Researcher: The target is a helix-hairpin-helix domain-containing protein from a Nitrospirota bacterium.

Target sequence: MLPDRQSAAVPNRSSTRRLDLNRATKQDLDALPGVGPKLAERIMKYRQSMGVFQSLDDLRGVKGIGKKTFERIRPLVTVTPGDKSVDRENNAT

Starting binder: SYRPFLVPARLRGRNIDAVLEIREDDEEPVPEARVLRAIDENGNRVRIRLLPKYRRLSRETIERIKRYAESDDDDEPLVIELEAQ

Predicted complex (target, then binder):
């Protein structure tokens, strides 16, 4: 399978303490305080619907992330600007 | 200021998910919402031109959306009726 001995990278210190919402897995989100499997799935659904998170405030558009939960996870997460911006769809055609 | 909300909605008798941008402050006597995105039951985007570009929502409706968004209860019912053009 995998001889992990060769992978001697130093994972002990990640480069950031914050979880990037645009790269997070459902499991990563599930580990956040106040975020369980349901809420993690809703966050993933929101990201899929919008394409990317554009700001931390987008979390407040996810069902179940109220003021209390948002304040708890805000210092633990970040949003890296995505290459694919989500445009508001206001086309007349 | 505006804040997006992902909520269940109905359009022409079909269930969809809508992302509504709702004004949070009280600068206007009648709150307005803009439909940013609509997603059908298969996960495909619905063309916005088939939905009202701006929608005036009652204060009661806005409060229901906010209550839904803050609830972690899966049993909290909400369906927003949207009109087609």
């Amino acid at each position: 399978m995998l001889p992990d001995r060769q992978s001697a990278a130093v994972p002990n210190r990640s480069s950031t303490r914050r979880l990037d919402l645009n790269r997070a897995t459902k499991q990563d989100l599930d580990a956040l305080p106040g975020v369980g499997p349901k809420l993690a799935e809703r966050i993933m659904k929101y990201r899929q619907s919008m394409g990317v998170f554009q700001s931390l405030d987008d979390l407040r558009g996810v069902k179940g992330i109220g003021k209390k939960t948002f304040e708890r996870i805000r210092p633990l997460v970040t949003v890296t600007p995505g290459d694919k911006s989500v445009d508001r769809e206001n086309n007349a055609t | 200021s505006y804040r997006p909300f992902l909520v269940p909605a109905r359009l022409r008798g079909r269930n969809i998910d809508a992302v509504l941008e709702i004004r949070e402050d009280d600068e206007e006597p009648v709150p307005e919402a803009r439909v940013l995105r609509a997603i059908d039951e298969n996960g495909n985007r619905v063309r916005i031109r088939l939905l009202p570009k701006y929608r005036r929502l009652s204060r009661e409706t806005i409060e229901r959306i906010k209550r839904y968004a803050e609830s972690d209860d899966d049993d909290e019912p909400l369906v927003i009726e949207l009109e087609a053009q």

Modeller: All structures and effects on binding here are computed predictions, not measurements.

Researcher: What does R34H do, in the binder's third strand?

Modeller: Predicted affinity is lower. Arg34 has no stable contact with the target, yet the histidine variant cannot be placed reliably, so the contacts don't explain the loss.

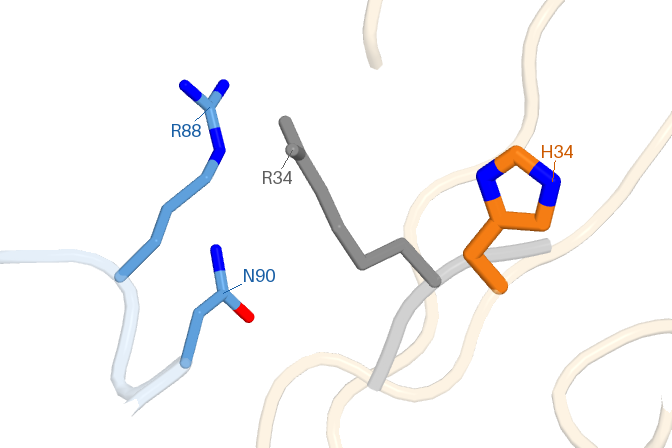
R34H overlaid on the earlier pose near target Arg88 and Asn90, with the old side chain gray, the new one orange and target residues blue. Only one of the repeated predictions is pictured each time, with dashes for its possible hydrogen bonds; a bond that most other predictions lack is treated as absent in the text.

Researcher: And Y68E in the first helix, with S71W in the following loop?

Modeller: The pair underperforms in silico. Tyr68 rests against target Lys63, and both original residues hydrogen-bond to that lysine through their backbones. The variant's binding position is uncertain, and either swap could be responsible.

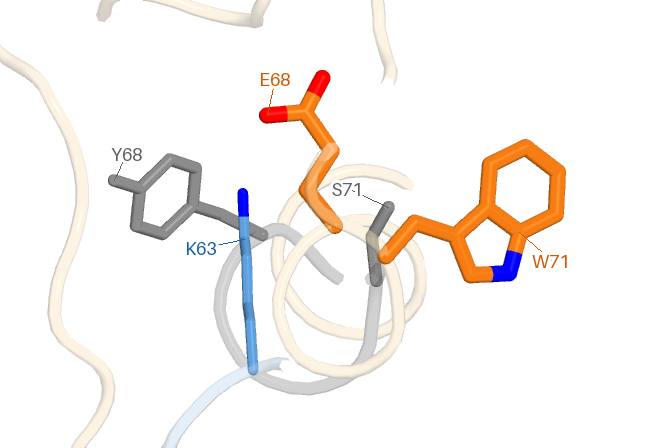
Y68E and S71W beside target Lys63.

Researcher: What about D72Q in that loop?

Modeller: Predicted affinity is about the same. Asp72 forms a salt bridge with target Arg42 and a backbone hydrogen bond to target Lys38. Glutamine instead lies against target Gly64 and bonds to its backbone, perhaps compensating. The starting sequence remains the working design.

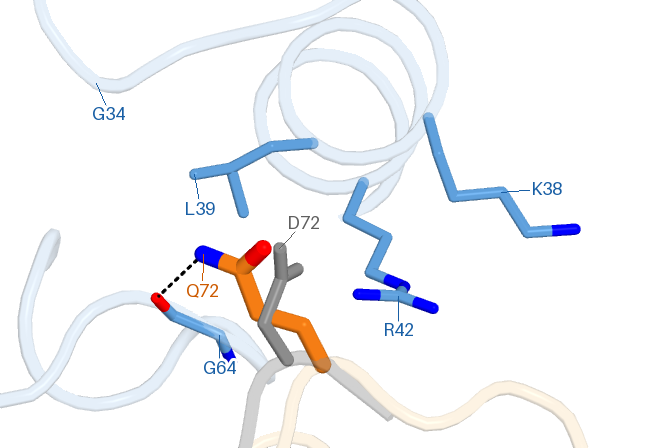
D72Q among target Lys38, Arg42 and Gly64.

Researcher: How does P4R fare, in the first strand?

Modeller: It brings a large predicted gain and becomes the working design. Pro4 only grazes the target, whereas arginine hydrogen-bonds to target Gln54 and forms a salt bridge with target Asp58. Its reach and positive charge probably suit this acidic spot on a largely basic surface, although binder Arg3 loses its packing against target Arg60.

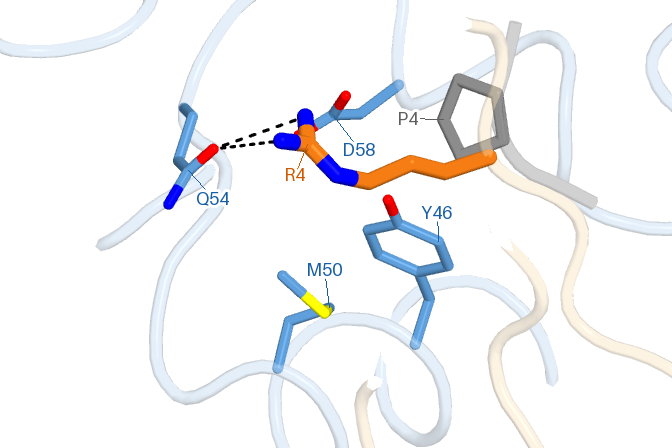
P4R with target Tyr46, Met50, Gln54 and Asp58.

Researcher: Suppose we add R37I in the third strand and E70P in the first helix?

Modeller: Predicted affinity is far lower. Arg37 lies against target Ser49 and Met50, while Glu70 skims target Gly64 and Gly66. The variant has no dependable placement. Lost packing or a helix disturbed by proline could each account for that.

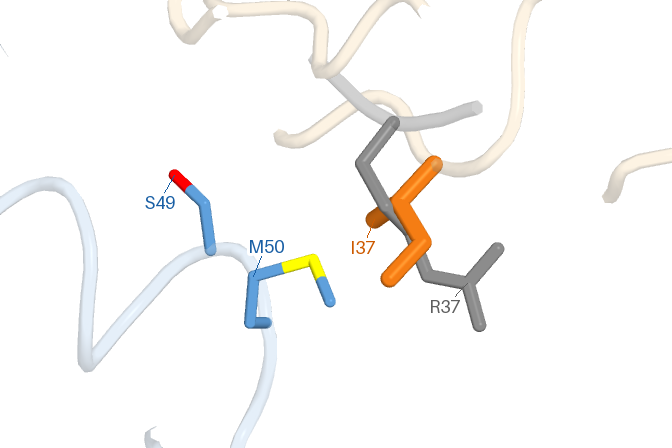
R37I beside target Ser49 and Met50.

Researcher: What of E70Q with the loop swap R45Q?

Modeller: That gives a predicted loss, with no clear cause in the contacts. Binder position 45 has no lasting contact before or after, and Gln70, like the glutamate, only brushes the target around Gly64 and Gly66.

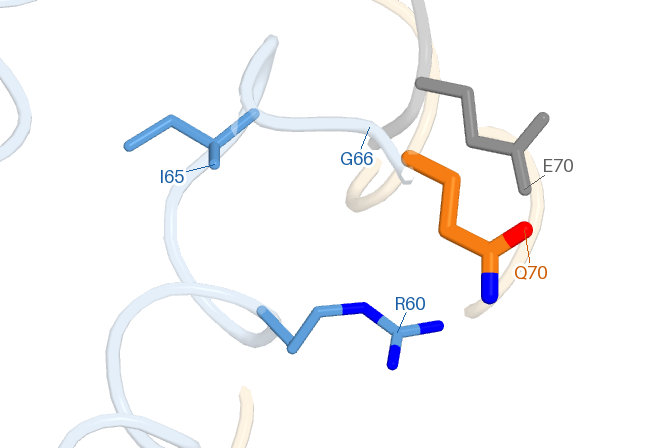
E70Q near target Arg60, Ile65 and Gly66.

Researcher: And G43I, in a binder loop?

Modeller: It underperforms badly in silico. Gly43 lightly touches target Gln48, while isoleucine finds no steady partner. The loop may need a backbone shape that glycine adopts more easily than a branched residue.

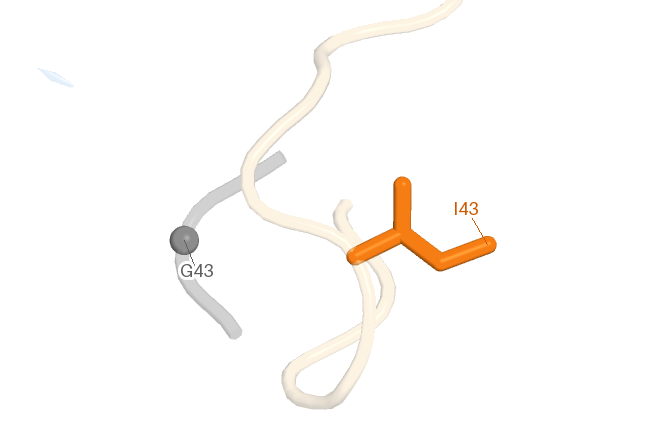
G43I, with the earlier binder overlaid on the new pose.

Researcher: What if D72Q comes with I39V, in the third strand?

Modeller: There is little predicted change, so neither is kept. The shorter valine retains only a trace of Ile39's contact with target Ser49. Gln72 gives up the salt bridge to target Arg42, and binder Tyr68 loses its backbone bond to target Lys63. These contacts seem dispensable here.

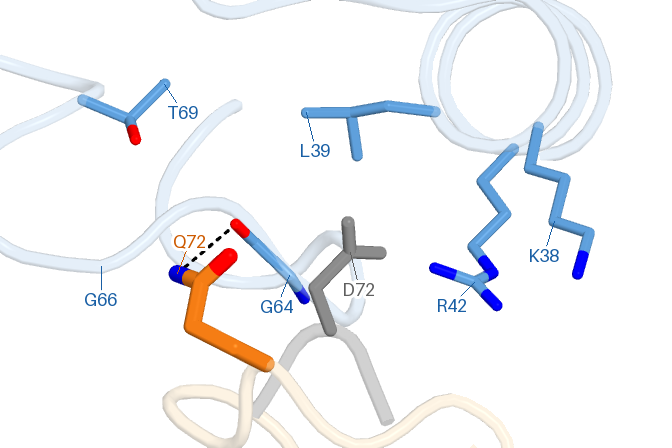
D72Q with target Arg42, Gly64 and Thr69.

Researcher: How about R4L with the loop swap E76V?

Modeller: The predicted loss is large. Leu4 meets target Met50 and makes a backbone bond to target Tyr46, but arginine's links to Gln54 and Asp58 vanish and the binder shifts. Position 76 grazes target Lys63 either way. Losing Arg4 is the likelier cause, though this variant doesn't isolate it.

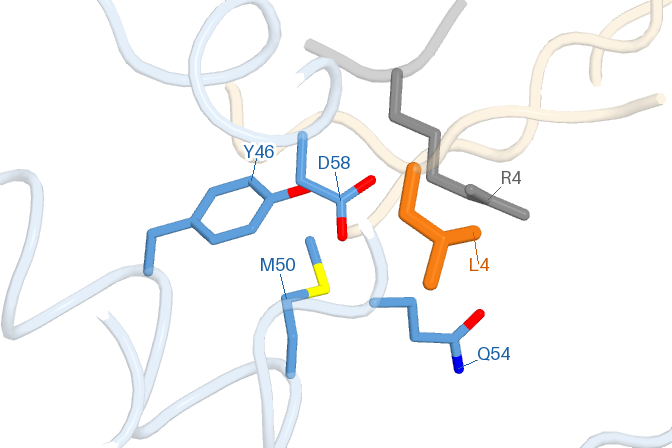
R4L with target Tyr46, Met50, Gln54 and Asp58.

Researcher: What happens with F5E, in the first strand?

Modeller: Predicted affinity is much lower. Phe5 only skims target Arg60 and Gly61, yet with glutamate the binder cannot be positioned with confidence. A charge here may unsettle the strand that carries binder Arg4 and Leu6.

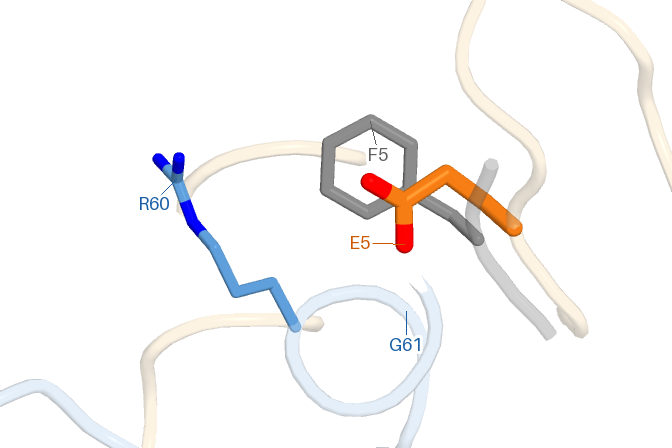
F5E near target Arg60 and Gly61.

Researcher: And F5V, together with L50E in a binder loop?

Modeller: This variant far outperforms the working design in silico and replaces it. Val5 just brushes target Gly61, and binder position 50 has no stable contact before or after. Elsewhere, binder Arg3 gains a hydrogen bond to the backbone of target Arg60, and binder Glu24 a salt bridge to its side chain. The benefit looks indirect and can't be assigned to either swap alone.

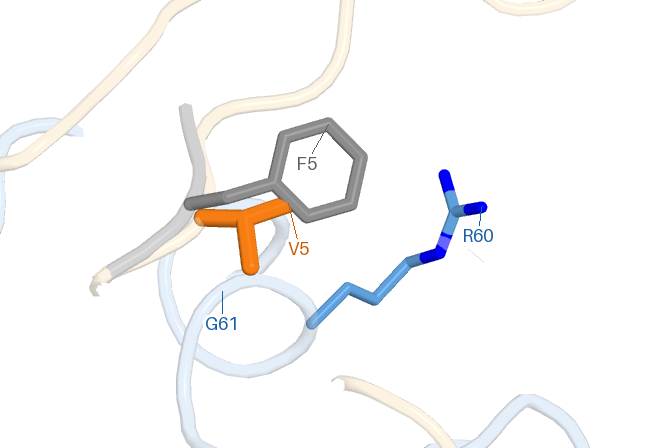
F5V near target Arg60 and Gly61.

Researcher: What does Y68L do in the helix?

Modeller: It lowers predicted affinity. Leucine still rests against target Lys63 but lacks Tyr68's backbone bond to it. Binder Ala69, Ser71 and Asp72 also lose links to target Gly64, Lys63 and Arg42, respectively, suggesting that tyrosine helps position this whole stretch.

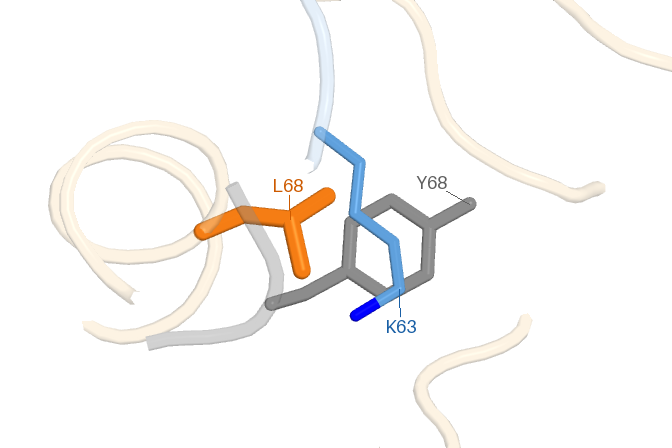
Y68L beside target Lys63.

Researcher: And D17N, in the second strand?

Modeller: Predicted affinity holds roughly level, and Asp17 stays. Asparagine keeps the packing against target Lys45 without the salt bridge, so that charge pair appears to add little.

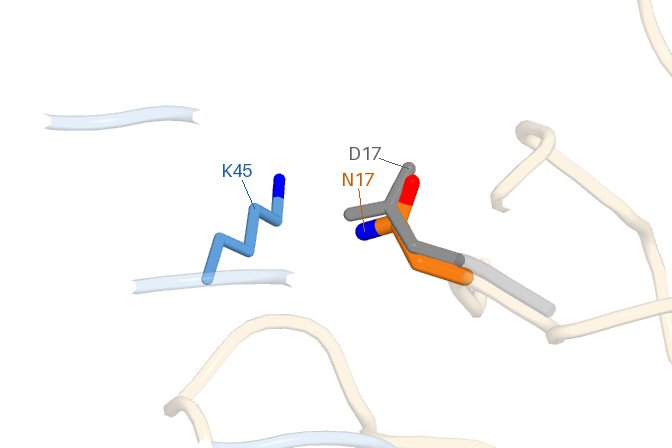
D17N beside target Lys45.

Researcher: How does R3M in the first strand fare with Y68S?

Modeller: Together they cause a large predicted loss. Arg3 lies along target Arg60 and bonds to its backbone despite their like charges, whereas methionine hardly reaches it. Ser68 hydrogen-bonds to target Lys63 but lacks tyrosine's packing. Both swaps may contribute.

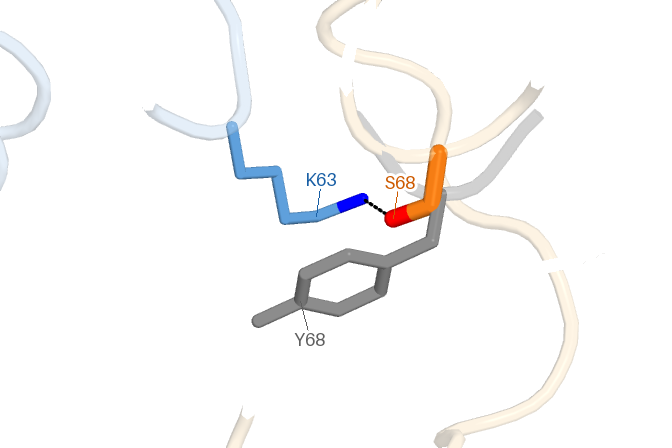
Y68S beside target Lys63.

Researcher: What about L6Y in the first strand, with I39T?

Modeller: Predicted affinity falls sharply. Tyr6 keeps leucine's contacts with target Lys45, Tyr46 and Gly61 and adds Ser49. Thr39 trades packing against target Gln48 and Ser49 for a hydrogen bond to Ser49, and binder Asp17 loses hold of target Lys45. Crowding by the ring or reduced nonpolar contact at 39 could be the cause.

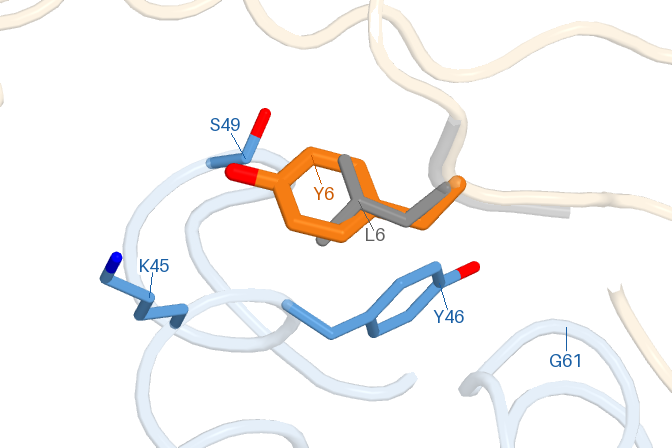
L6Y among target Lys45, Tyr46, Ser49 and Gly61.

Researcher: And the loop swap D73L?

Modeller: It is about neutral in silico and isn't carried forward. Either residue bonds to target Lys63 through its own backbone, which probably makes the side chain unimportant.

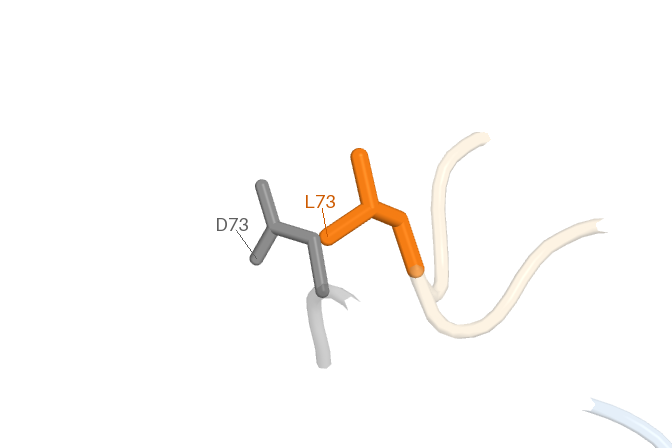
D73L in its binder loop.

Researcher: What does V30D do, in another loop?

Modeller: Predicted affinity hardly moves, so Val30 stays. Neither residue makes lasting contact with the target, though binder Asp72 now settles against target Gly64.

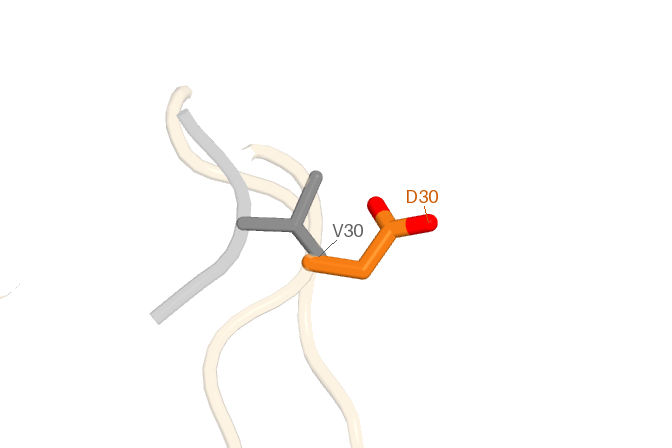
V30D in its binder loop.

Researcher: How about V19T in the second strand, with D72N?

Modeller: The variant underperforms by a wide margin in silico. Val19 nestles against target Tyr46 and Met50; threonine keeps Met50 and hydrogen-bonds to target Ser49. Asn72 meets target Gly64 instead of bridging to Arg42, and binder Arg4 loses its salt bridge with target Asp58. Since D72Q is tolerated, a polar group at 19 is the likelier cause, though it isn't tested alone.

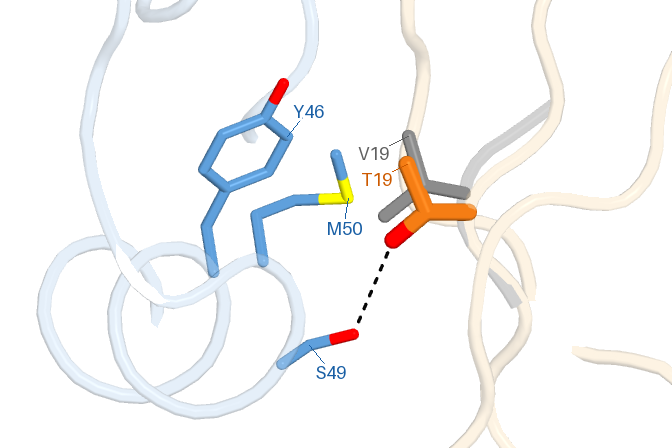
V19T with target Tyr46, Ser49 and Met50.

Researcher: Which design comes out best overall?

Modeller: The one carrying P4R, F5V and L50E. Its predicted affinity is far higher than the starting binder's, and its interface is modelled with confidence.

Final binder: SYRRVLVPARLRGRNIDAVLEIREDDEEPVPEARVLRAIDENGNRVRIRELPKYRRLSRETIERIKRYAESDDDDEPLVIELEAQ

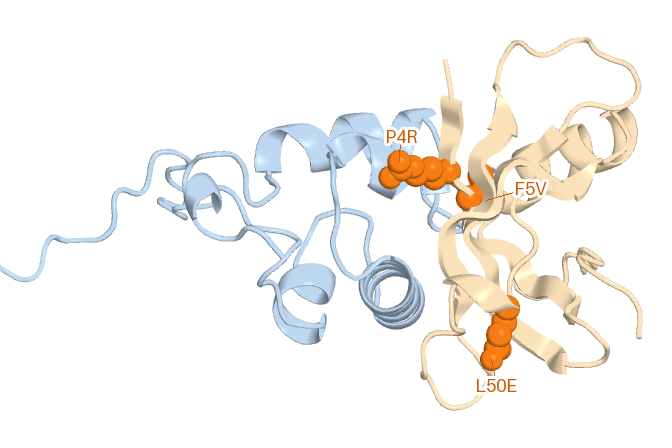
The final complex, with the target pale blue, the binder pale orange and side chains that differ from the start as orange spheres.

Researcher: So what does this target want from a binder?

Modeller: The predictions favor a first strand that pairs its backbone with target Gly61, with Arg4 reaching target Gln54 and Asp58, and binder Arg3 and Glu24 engaging target Arg60. Alongside, nonpolar Leu6, Val19 and Ile39, with Arg37, cover the target helix from Lys45 to Met50. Tyrosine is favored at binder position 68, where it and the following backbone hold target Lys63 and Gly64. Glycine is preferred at 43, and Val5 with Glu50 is favored as a pair.

They argue against glutamate at binder position 5, histidine at 34, isoleucine at 43 and leucine at 68. Paired swaps also caution against replacing Arg3, Arg4 or Arg37, enlarging Leu6, making 19 or 39 polar, or putting proline at 70. Although the target surface is largely basic, binder Asp17, Asp72 and Asp73 can each lose their charge at little predicted cost, so fit appears to matter more than simply supplying opposite charge.